The target was the transposase IS116/IS110/IS902 C-terminal domain-containing protein from Nostoc piscinale.

Target sequence: MFEILQLPQFTPYRQVMSKFGIGSSPQALLISQIYPVTKFESLGRFKRRLGMAQDESSSGDKETMNTGSGSKLCRSQLYLWILDIIAPEHARPKNEFGQKLGEFYDQRKAQFQDNPELWKKKAVARLQAEALRELKRSLALSEFAVNG

Starting minibinder sequence: MSKEWLKLLYEFVKKLFKAAKALFKQYQKNFKKIGDKEDRPEAYKIAKKIFKIAEKEFKKVKKKYKKEMKQ

Modelled complex:
Amino acid sequence: MFEILQLPQFTPYRQVMSKFGIGSSPQALLISQIYPVTKFESLGRFKRRLGMAQDESSSGDKETMNTGSGSKLCRSQLYLWILDIIAPEHARPKNEFGQKLGEFYDQRKAQFQDNPELWKKKAVARLQAEALRELKRSLALSEFAVNG
Amino acid sequence: MSKEWLKLLYEFVKKLFKAAKALFKQYQKNFKKIGDKEDRPEAYKIAKKIFKIAEKEFKKVKKKYKKEMKQ
Repeated sequence: MFEILQLPQFTPYRQVMSKFGIGSSPQALLISQIYPVTKFESLGRFKRRLGMAQDESSSGDKETMNTGSGSKLCRSQLYLWILDIIAPEHARPKNEFGQKLGEFYDQRKAQFQDNPELWKKKAVARLQAEALRELKRSLALSEFAVNG
Repeated sequence: MSKEWLKLLYEFVKKLFKAAKALFKQYQKNFKKIGDKEDRPEAYKIAKKIFKIAEKEFKKVKKKYKKEMKQ
């Protein structure tokens, strides 16, 4: 159990991520990299923080576990989450997020059925991007409702 | 970086490493049955990657922590 996640300011983040089927360890990692979500001016910056774009070469040890290692861990955890939670139909969260992301995954799988090597790399990357768009939106709405 | 923050970072990274290690051991000992059969070799590779990155980060932070705390 990550005790720092028990602070009240992280409750909305844990609740949203749980609806996505993201486990407690990847939740802790993601929250450490993106809190507060309102600091990200664009989806692109949010995605970059989570490893979906090329990082700057230089990084220091600052206030968080950060830089290249944080981004690589986030990307890898999100990839594993897709393979374990979204790709298998039976493991999908039984809610609007599981349905939407599951349909997106199934559509991409059918689109690339004749190219198995290309399928995994492209479909997973596209699903990661879509998942991060929905995650950022949901966290921003949740944080606004609490503060607002 | 304050010593208080470095201690919190150390404990956080230590817990991430322990969780990554436990996850990778699950893939090593007991083939996971959550994912589709075709995806399990890739999931194993990713779990191993997570473990290796978390291990490297933990070692780096641990070295800094011990250095700063010894004064």

All structures were computed, and every effect on binding was inferred from a model's rating of the interface, not measured.

The first mutant combined F12Y in the binder's first helix with A47I in its second, and it ranked far lower than the starting design. F12 had rested against target F2, A28 and S32, while A47 had only grazed target L80. The mutant could not be placed reliably on the target, so neither the added hydroxyl nor the added bulk could be singled out, and the starting design remained the parent.

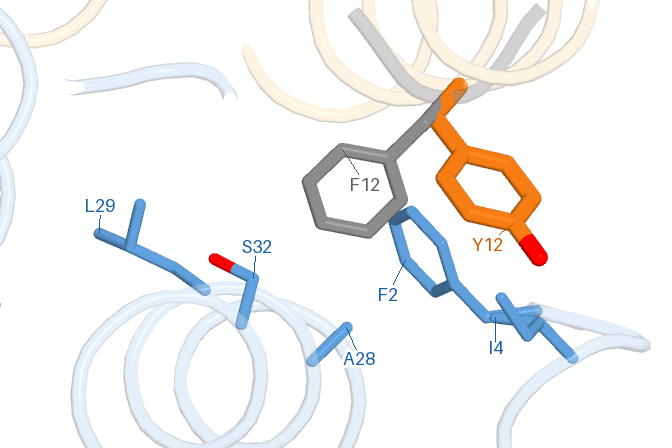
F12Y near target F2, I4, A28, L29 and S32, with the mutant laid onto the earlier pose and the old side chain in gray, the new one in orange and target residues in blue. These views use one predicted model apiece and draw its polar contacts as dashes; the text counts only contacts that most of the models share.

L16H, in the first helix, gave a predicted gain. The leucine had touched target F2 and L29, whereas the histidine kept L29, reached L73 and formed a hydrogen bond with Q77. Its ring offered both a packing surface and polar nitrogens, which probably suited this partly polar site. The binder also shifted, bringing its F12 against target F10 and its E11 against target F2 and I4. This mutant became the parent.

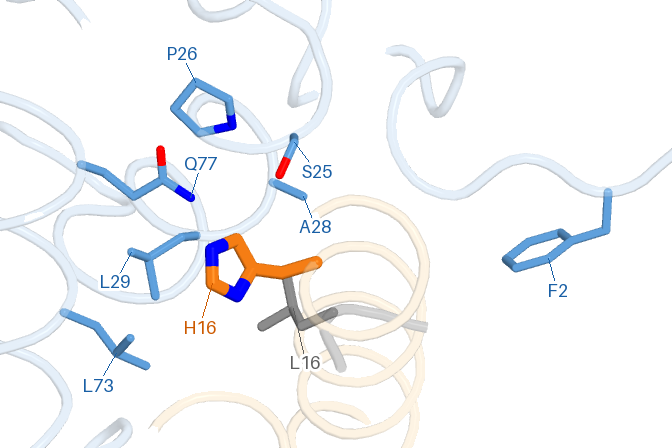
L16H beside target F2, L29, L73 and Q77.

With F12W and A19Y, both in the first helix, the binder was expected to be much weaker. F12 had sat among target I4, F10, A28, I31 and S32, but in the displaced mutant W12 met only F2 and L29. Y19 retained the alanine's contact with target S25 and added P26. Tryptophan may have been too large for the pocket, although the tyrosine could also have moved the helix.

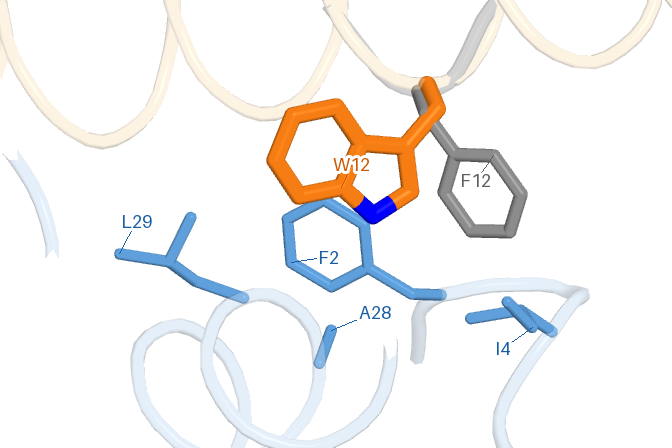
F12W near target F2, I4, A28 and L29, with the old binder laid onto the new pose.

D39E lengthened an acidic side chain in the second helix and produced a large predicted loss. Both residues lay against target L83, but the glutamate exchanged the aspartate's salt bridge with target K120 for a hydrogen bond to Y105. Since the charge was unchanged, the result suggested that the reach of the carboxylate mattered.

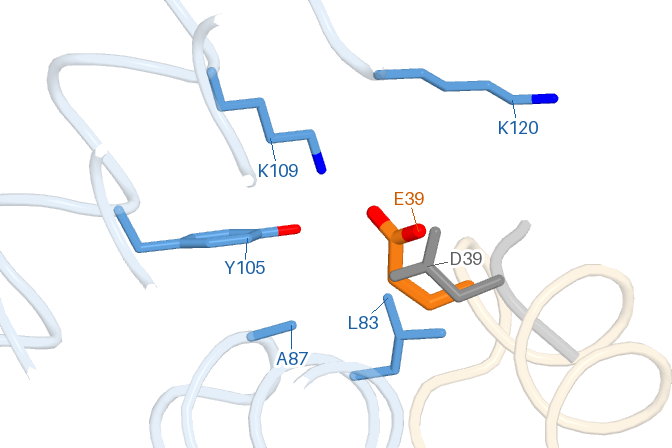
D39E with target L83, Y105 and K120.

The double mutant M1A and A54E was inferior by the score. Binder position 1 had no lasting contact with either side chain. In the second helix, A54 had only brushed target L73, whereas E54 pressed against it, and the binder shifted. An acid beside a leucine gives up water without gaining a charged partner, which made A54E the likelier cause.

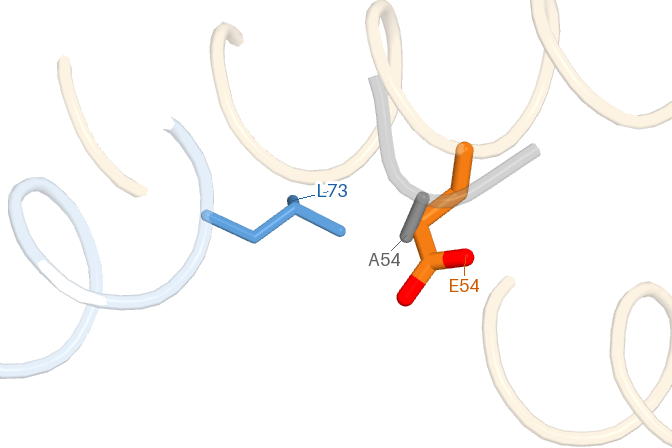
A54E next to target L73.

Pairing L9F with G35E was expected to reduce affinity sharply. F9, in the first helix, made fuller contact with target S32 than the leucine had. In the loop between the helices, E35 lost the glycine's faint contacts with target L83 and P88, and binder Y27 no longer hydrogen-bonded to target D84. The turn may have needed glycine's flexibility, but the two mutations were not separated.

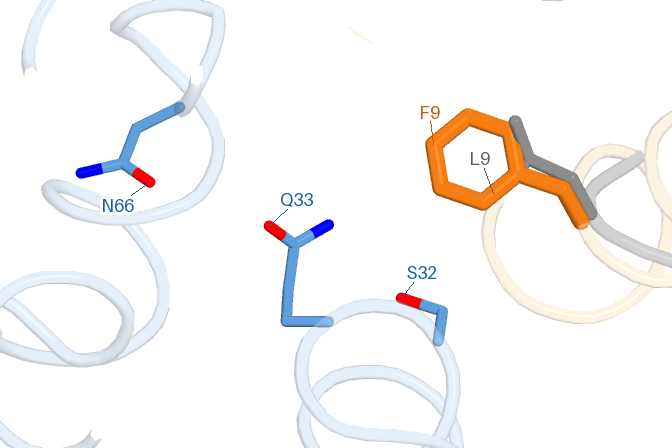
L9F near target S32, Q33 and N66.

H16M together with D39W ranked far below the parent. M16 returned to target F2 and L29, losing L73 and the hydrogen bond to Q77. W39 spread across target L83, W119, K120 and V124 and hydrogen-bonded to Y105, but it could not form a salt bridge. The binder shifted, and the broader packing apparently failed to make up for the lost polar pairings.

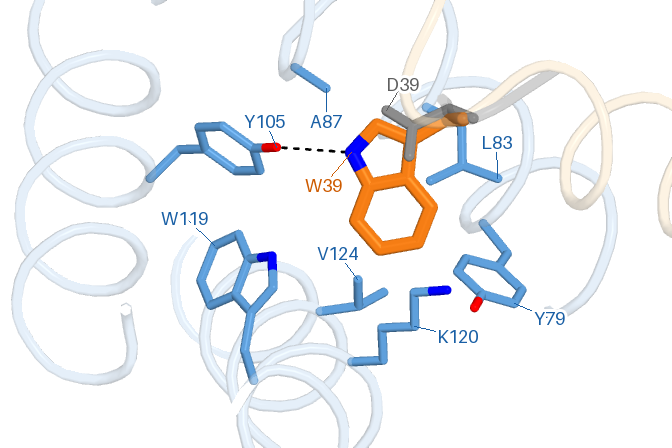
D39W among target L83, Y105, W119, K120 and V124.

The loop mutation D36N left the ranking essentially unchanged and was not kept. Asparagine preserved the contact with target P88 and added a hydrogen bond to the backbone of A87, so the negative charge seemed dispensable. Binder E11 and F12 also lost touch with target I4, which suggested that contacts near the target's N-terminus could vary at little cost.

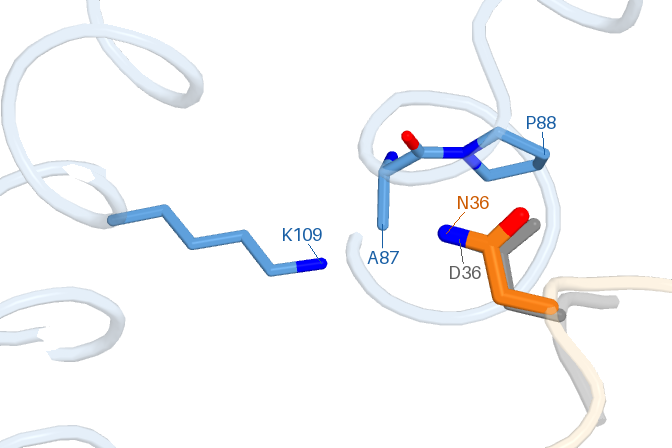
D36N beside target A87, P88 and K109.

A54D on its own was expected to make a much weaker binder. Like the glutamate before it, the aspartate lay against target L73, which alanine had scarcely reached. This single mutation supported the inference that a carboxylate was unwelcome at that hydrophobic surface. The shorter acid may have fared worse because it had less freedom to turn its charge toward water.

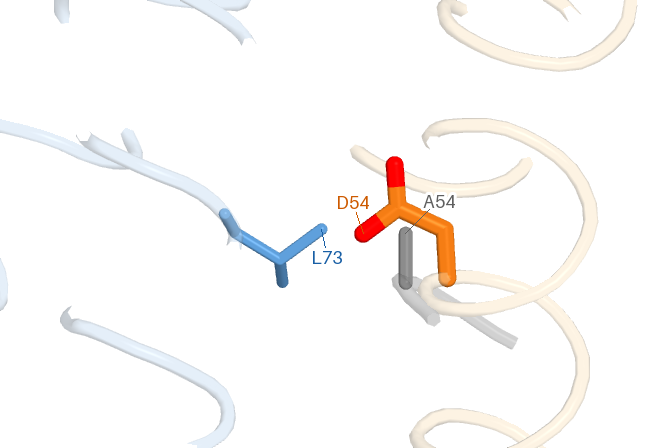
A54D next to target L73.

For E38D, in the second helix, the predicted loss was large. E38 had formed a salt bridge with target K109, while D38 held no lasting contact with the target. Removing a methylene group probably left the charge too far from the lysine.

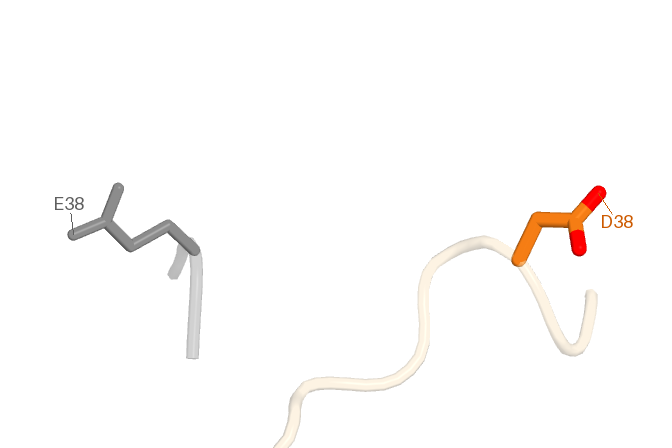
E38D, with the old binder laid onto the new pose and no target residue close enough to be drawn.

The same shortening one turn along the helix, E42D, ranked lower than the parent. E42 had lain against target Y79 and L83 and hydrogen-bonded to Y79. D42 gave up these contacts for a salt bridge with target K120. The new ion pair appeared to be worth less than the packing and hydrogen bond of the longer side chain.

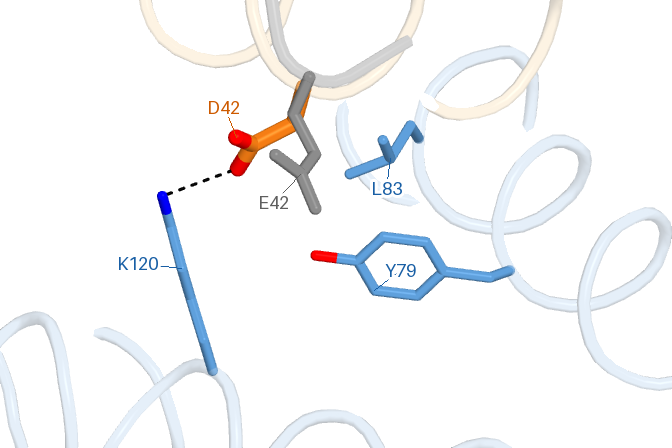
E42D with target Y79, L83 and K120.

A mutant carrying E11D and F12Y was markedly inferior by the score. E11 had touched target F2 and I4, whereas D11 sat near the like charge of target E3. Y12 met only target F2 and A28, having left the pocket around F10 and I31, and binder H16 lost target L29. Charge repulsion and a poorly accommodated hydroxyl were both plausible causes. Every enlargement of residue 12 so far had fared badly, though always alongside another mutation.

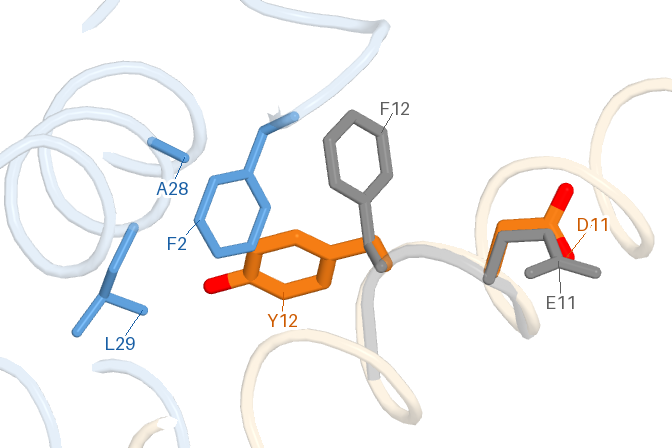
F12Y and E11D near target F2, A28 and L29, with the old binder laid onto the new pose.

W5E with I50V was expected to lower affinity greatly. Near the start of the first helix, W5 had rested on target Y35, and the glutamate found no lasting partner. In the second helix, V50 kept target S76 and Q77 but lost the isoleucine's contact with L80. Each mutation removed hydrophobic contact, and either could have accounted for the decline.

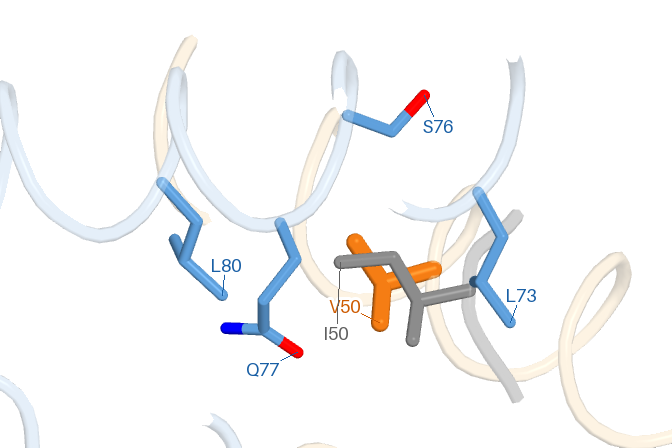
I50V beside target L73, S76, Q77 and L80.

Combining S2A and A20I led to a steep predicted loss. Binder position 2 had no stable interaction before or after. In the first helix, A20 had just reached target S25, and I20 only grazed S25 and Q77. A branched side chain may have been awkward there, but the contacts did not explain the size of the effect.

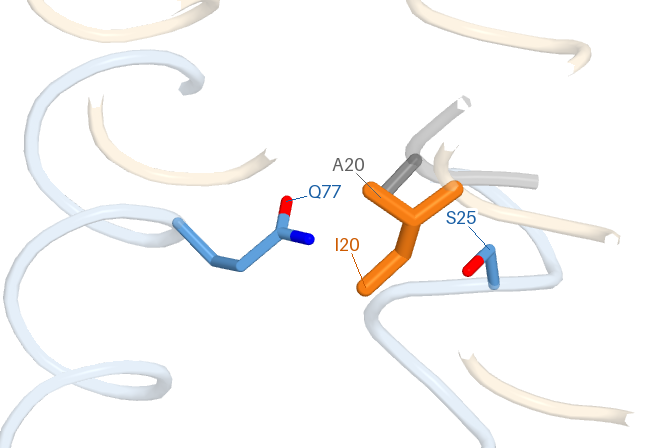
A20I near target S25 and Q77.

E57D, farther along the second helix, ranked level with the parent and was not adopted. The aspartate no longer packed against target S69 but kept the hydrogen bond to it. Shortening an acid was tolerated here, perhaps because this one could still reach its partner.

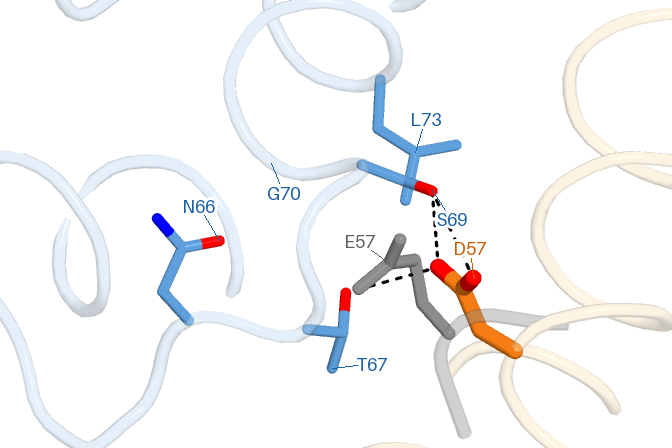
E57D with target N66, T67, S69, G70 and L73.

F12L and I50M together were expected to enhance affinity. L12 kept the phenylalanine's contacts with target I4, F10, A28, I31 and S32, while M50 retained target S76, Q77 and L80 and extended to L73. In the first helix, binder W5 gained target F10, L8 gained L7, and L9 settled against S32. The smaller leucine may have let that helix seat more closely, and the flexible methionine may have followed the target surface better. Neither was tested alone, and both were carried into the new parent.

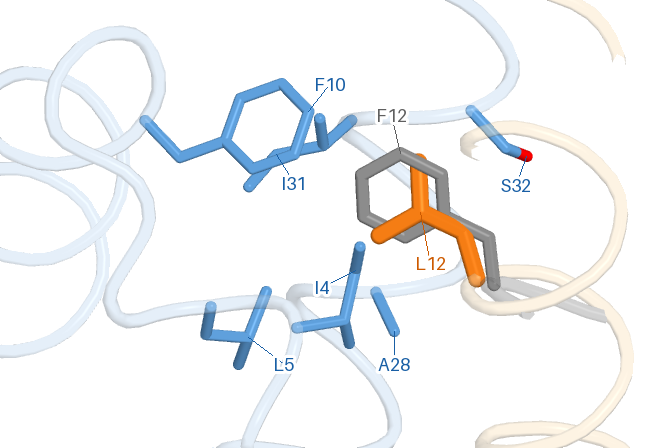
F12L among target I4, L5, F10, A28, I31 and S32.

On this parent, L9F with A43Q brought no appreciable predicted change, and the pair was not retained. F9 touched target S32 just as L9 had. In the second helix, Q43 firmed up the alanine's marginal contacts with target L80 and L83 and hydrogen-bonded to D84, while the salt bridge to target K120 passed from binder D39 to E42. The tolerance of F9 here cast suspicion on G35E in the earlier pairing, although the parents differed.

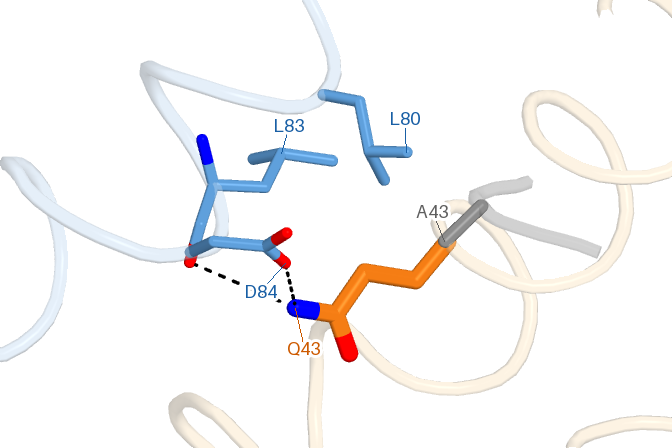
A43Q beside target L80, L83 and D84.

A47R ranked far lower than the parent. The arginine lay against target L80, which alanine had only skimmed, and formed a salt bridge with target D84. However, the binder shifted, its W5 lost target F10 and Y35, and its L8 lost target L7. A large residue here probably forced a move that cost more than the salt bridge returned, a reading compatible with the earlier mutant containing A47I.

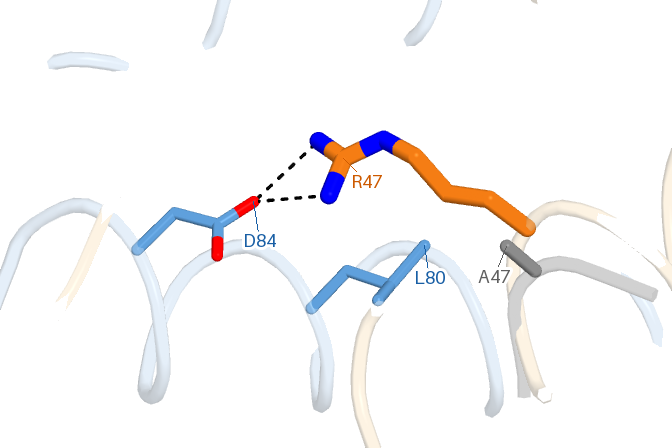
A47R with target L80 and D84.

The charge reversal K64E, late in the second helix, was neutral by the score and was not kept. Neither side chain made lasting contact with the target, which probably explained why the charge mattered so little.

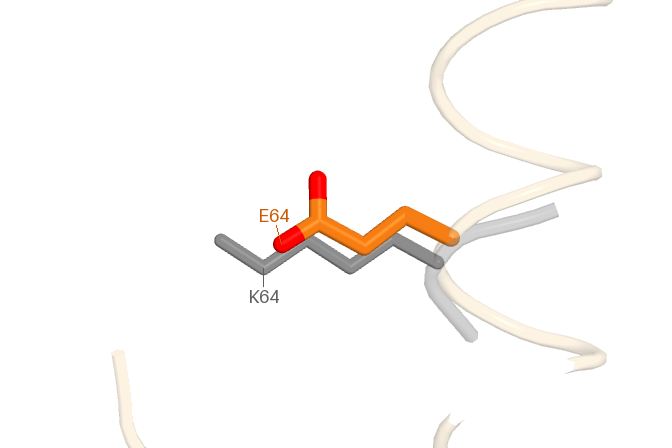
K64E, with no target residue close enough to be drawn.

The best design carried L16H, F12L and I50M. It ranked far higher than the starting design, and its interface was predicted with confidence.

Final sequence: MSKEWLKLLYELVKKHFKAAKALFKQYQKNFKKIGDKEDRPEAYKIAKKMFKIAEKEFKKVKKKYKKEMKQ

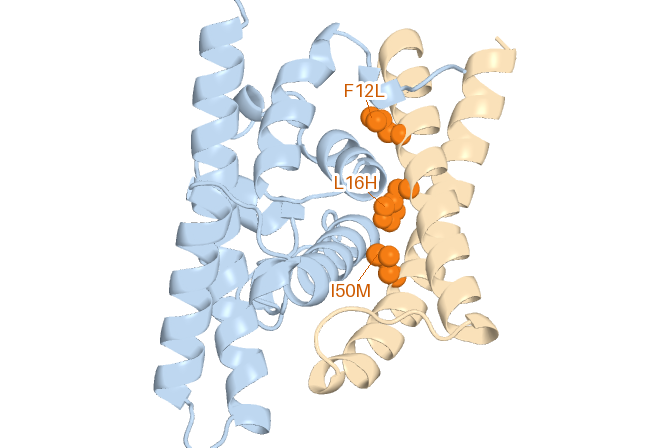
The whole final complex, with the target in pale blue, the binder in pale orange and the side chains that differ from the start as orange spheres.

Taken together, the predictions favored a binder with two well-fitted hydrophobic contact surfaces. On the first helix, leucine at position 12 suited the pocket of target I4, F10, A28, I31 and S32, supported by W5 against target F10 and Y35 and by L8 and L9 nearby. On the second, I46, M50 and I53 covered the target surface running from S69 through L73 and S76 to L80. Between these surfaces, histidine at binder position 16 joined packing against target L29 and L73 to a hydrogen bond with Q77.

At the edges, the predictions favored acids of the appropriate length: aspartate at binder position 39 for target K120, glutamate at 42 against target Y79, and either acid at 57 for target S69. Glutamate was also preferred at 38, although its salt bridge with target K109 was not a steady feature of the final complex. Alanine was favored at binder positions 47 and 54, where arginine and acids, respectively, ranked lower. On the weaker evidence of double mutants, the predictions also argued against tyrosine or tryptophan at 12, added bulk at 19 or 20, replacing W5 or G35, and shortening residue 50. A new hydrogen bond or salt bridge was no guarantee of a predicted gain, especially when it came at the expense of existing contacts.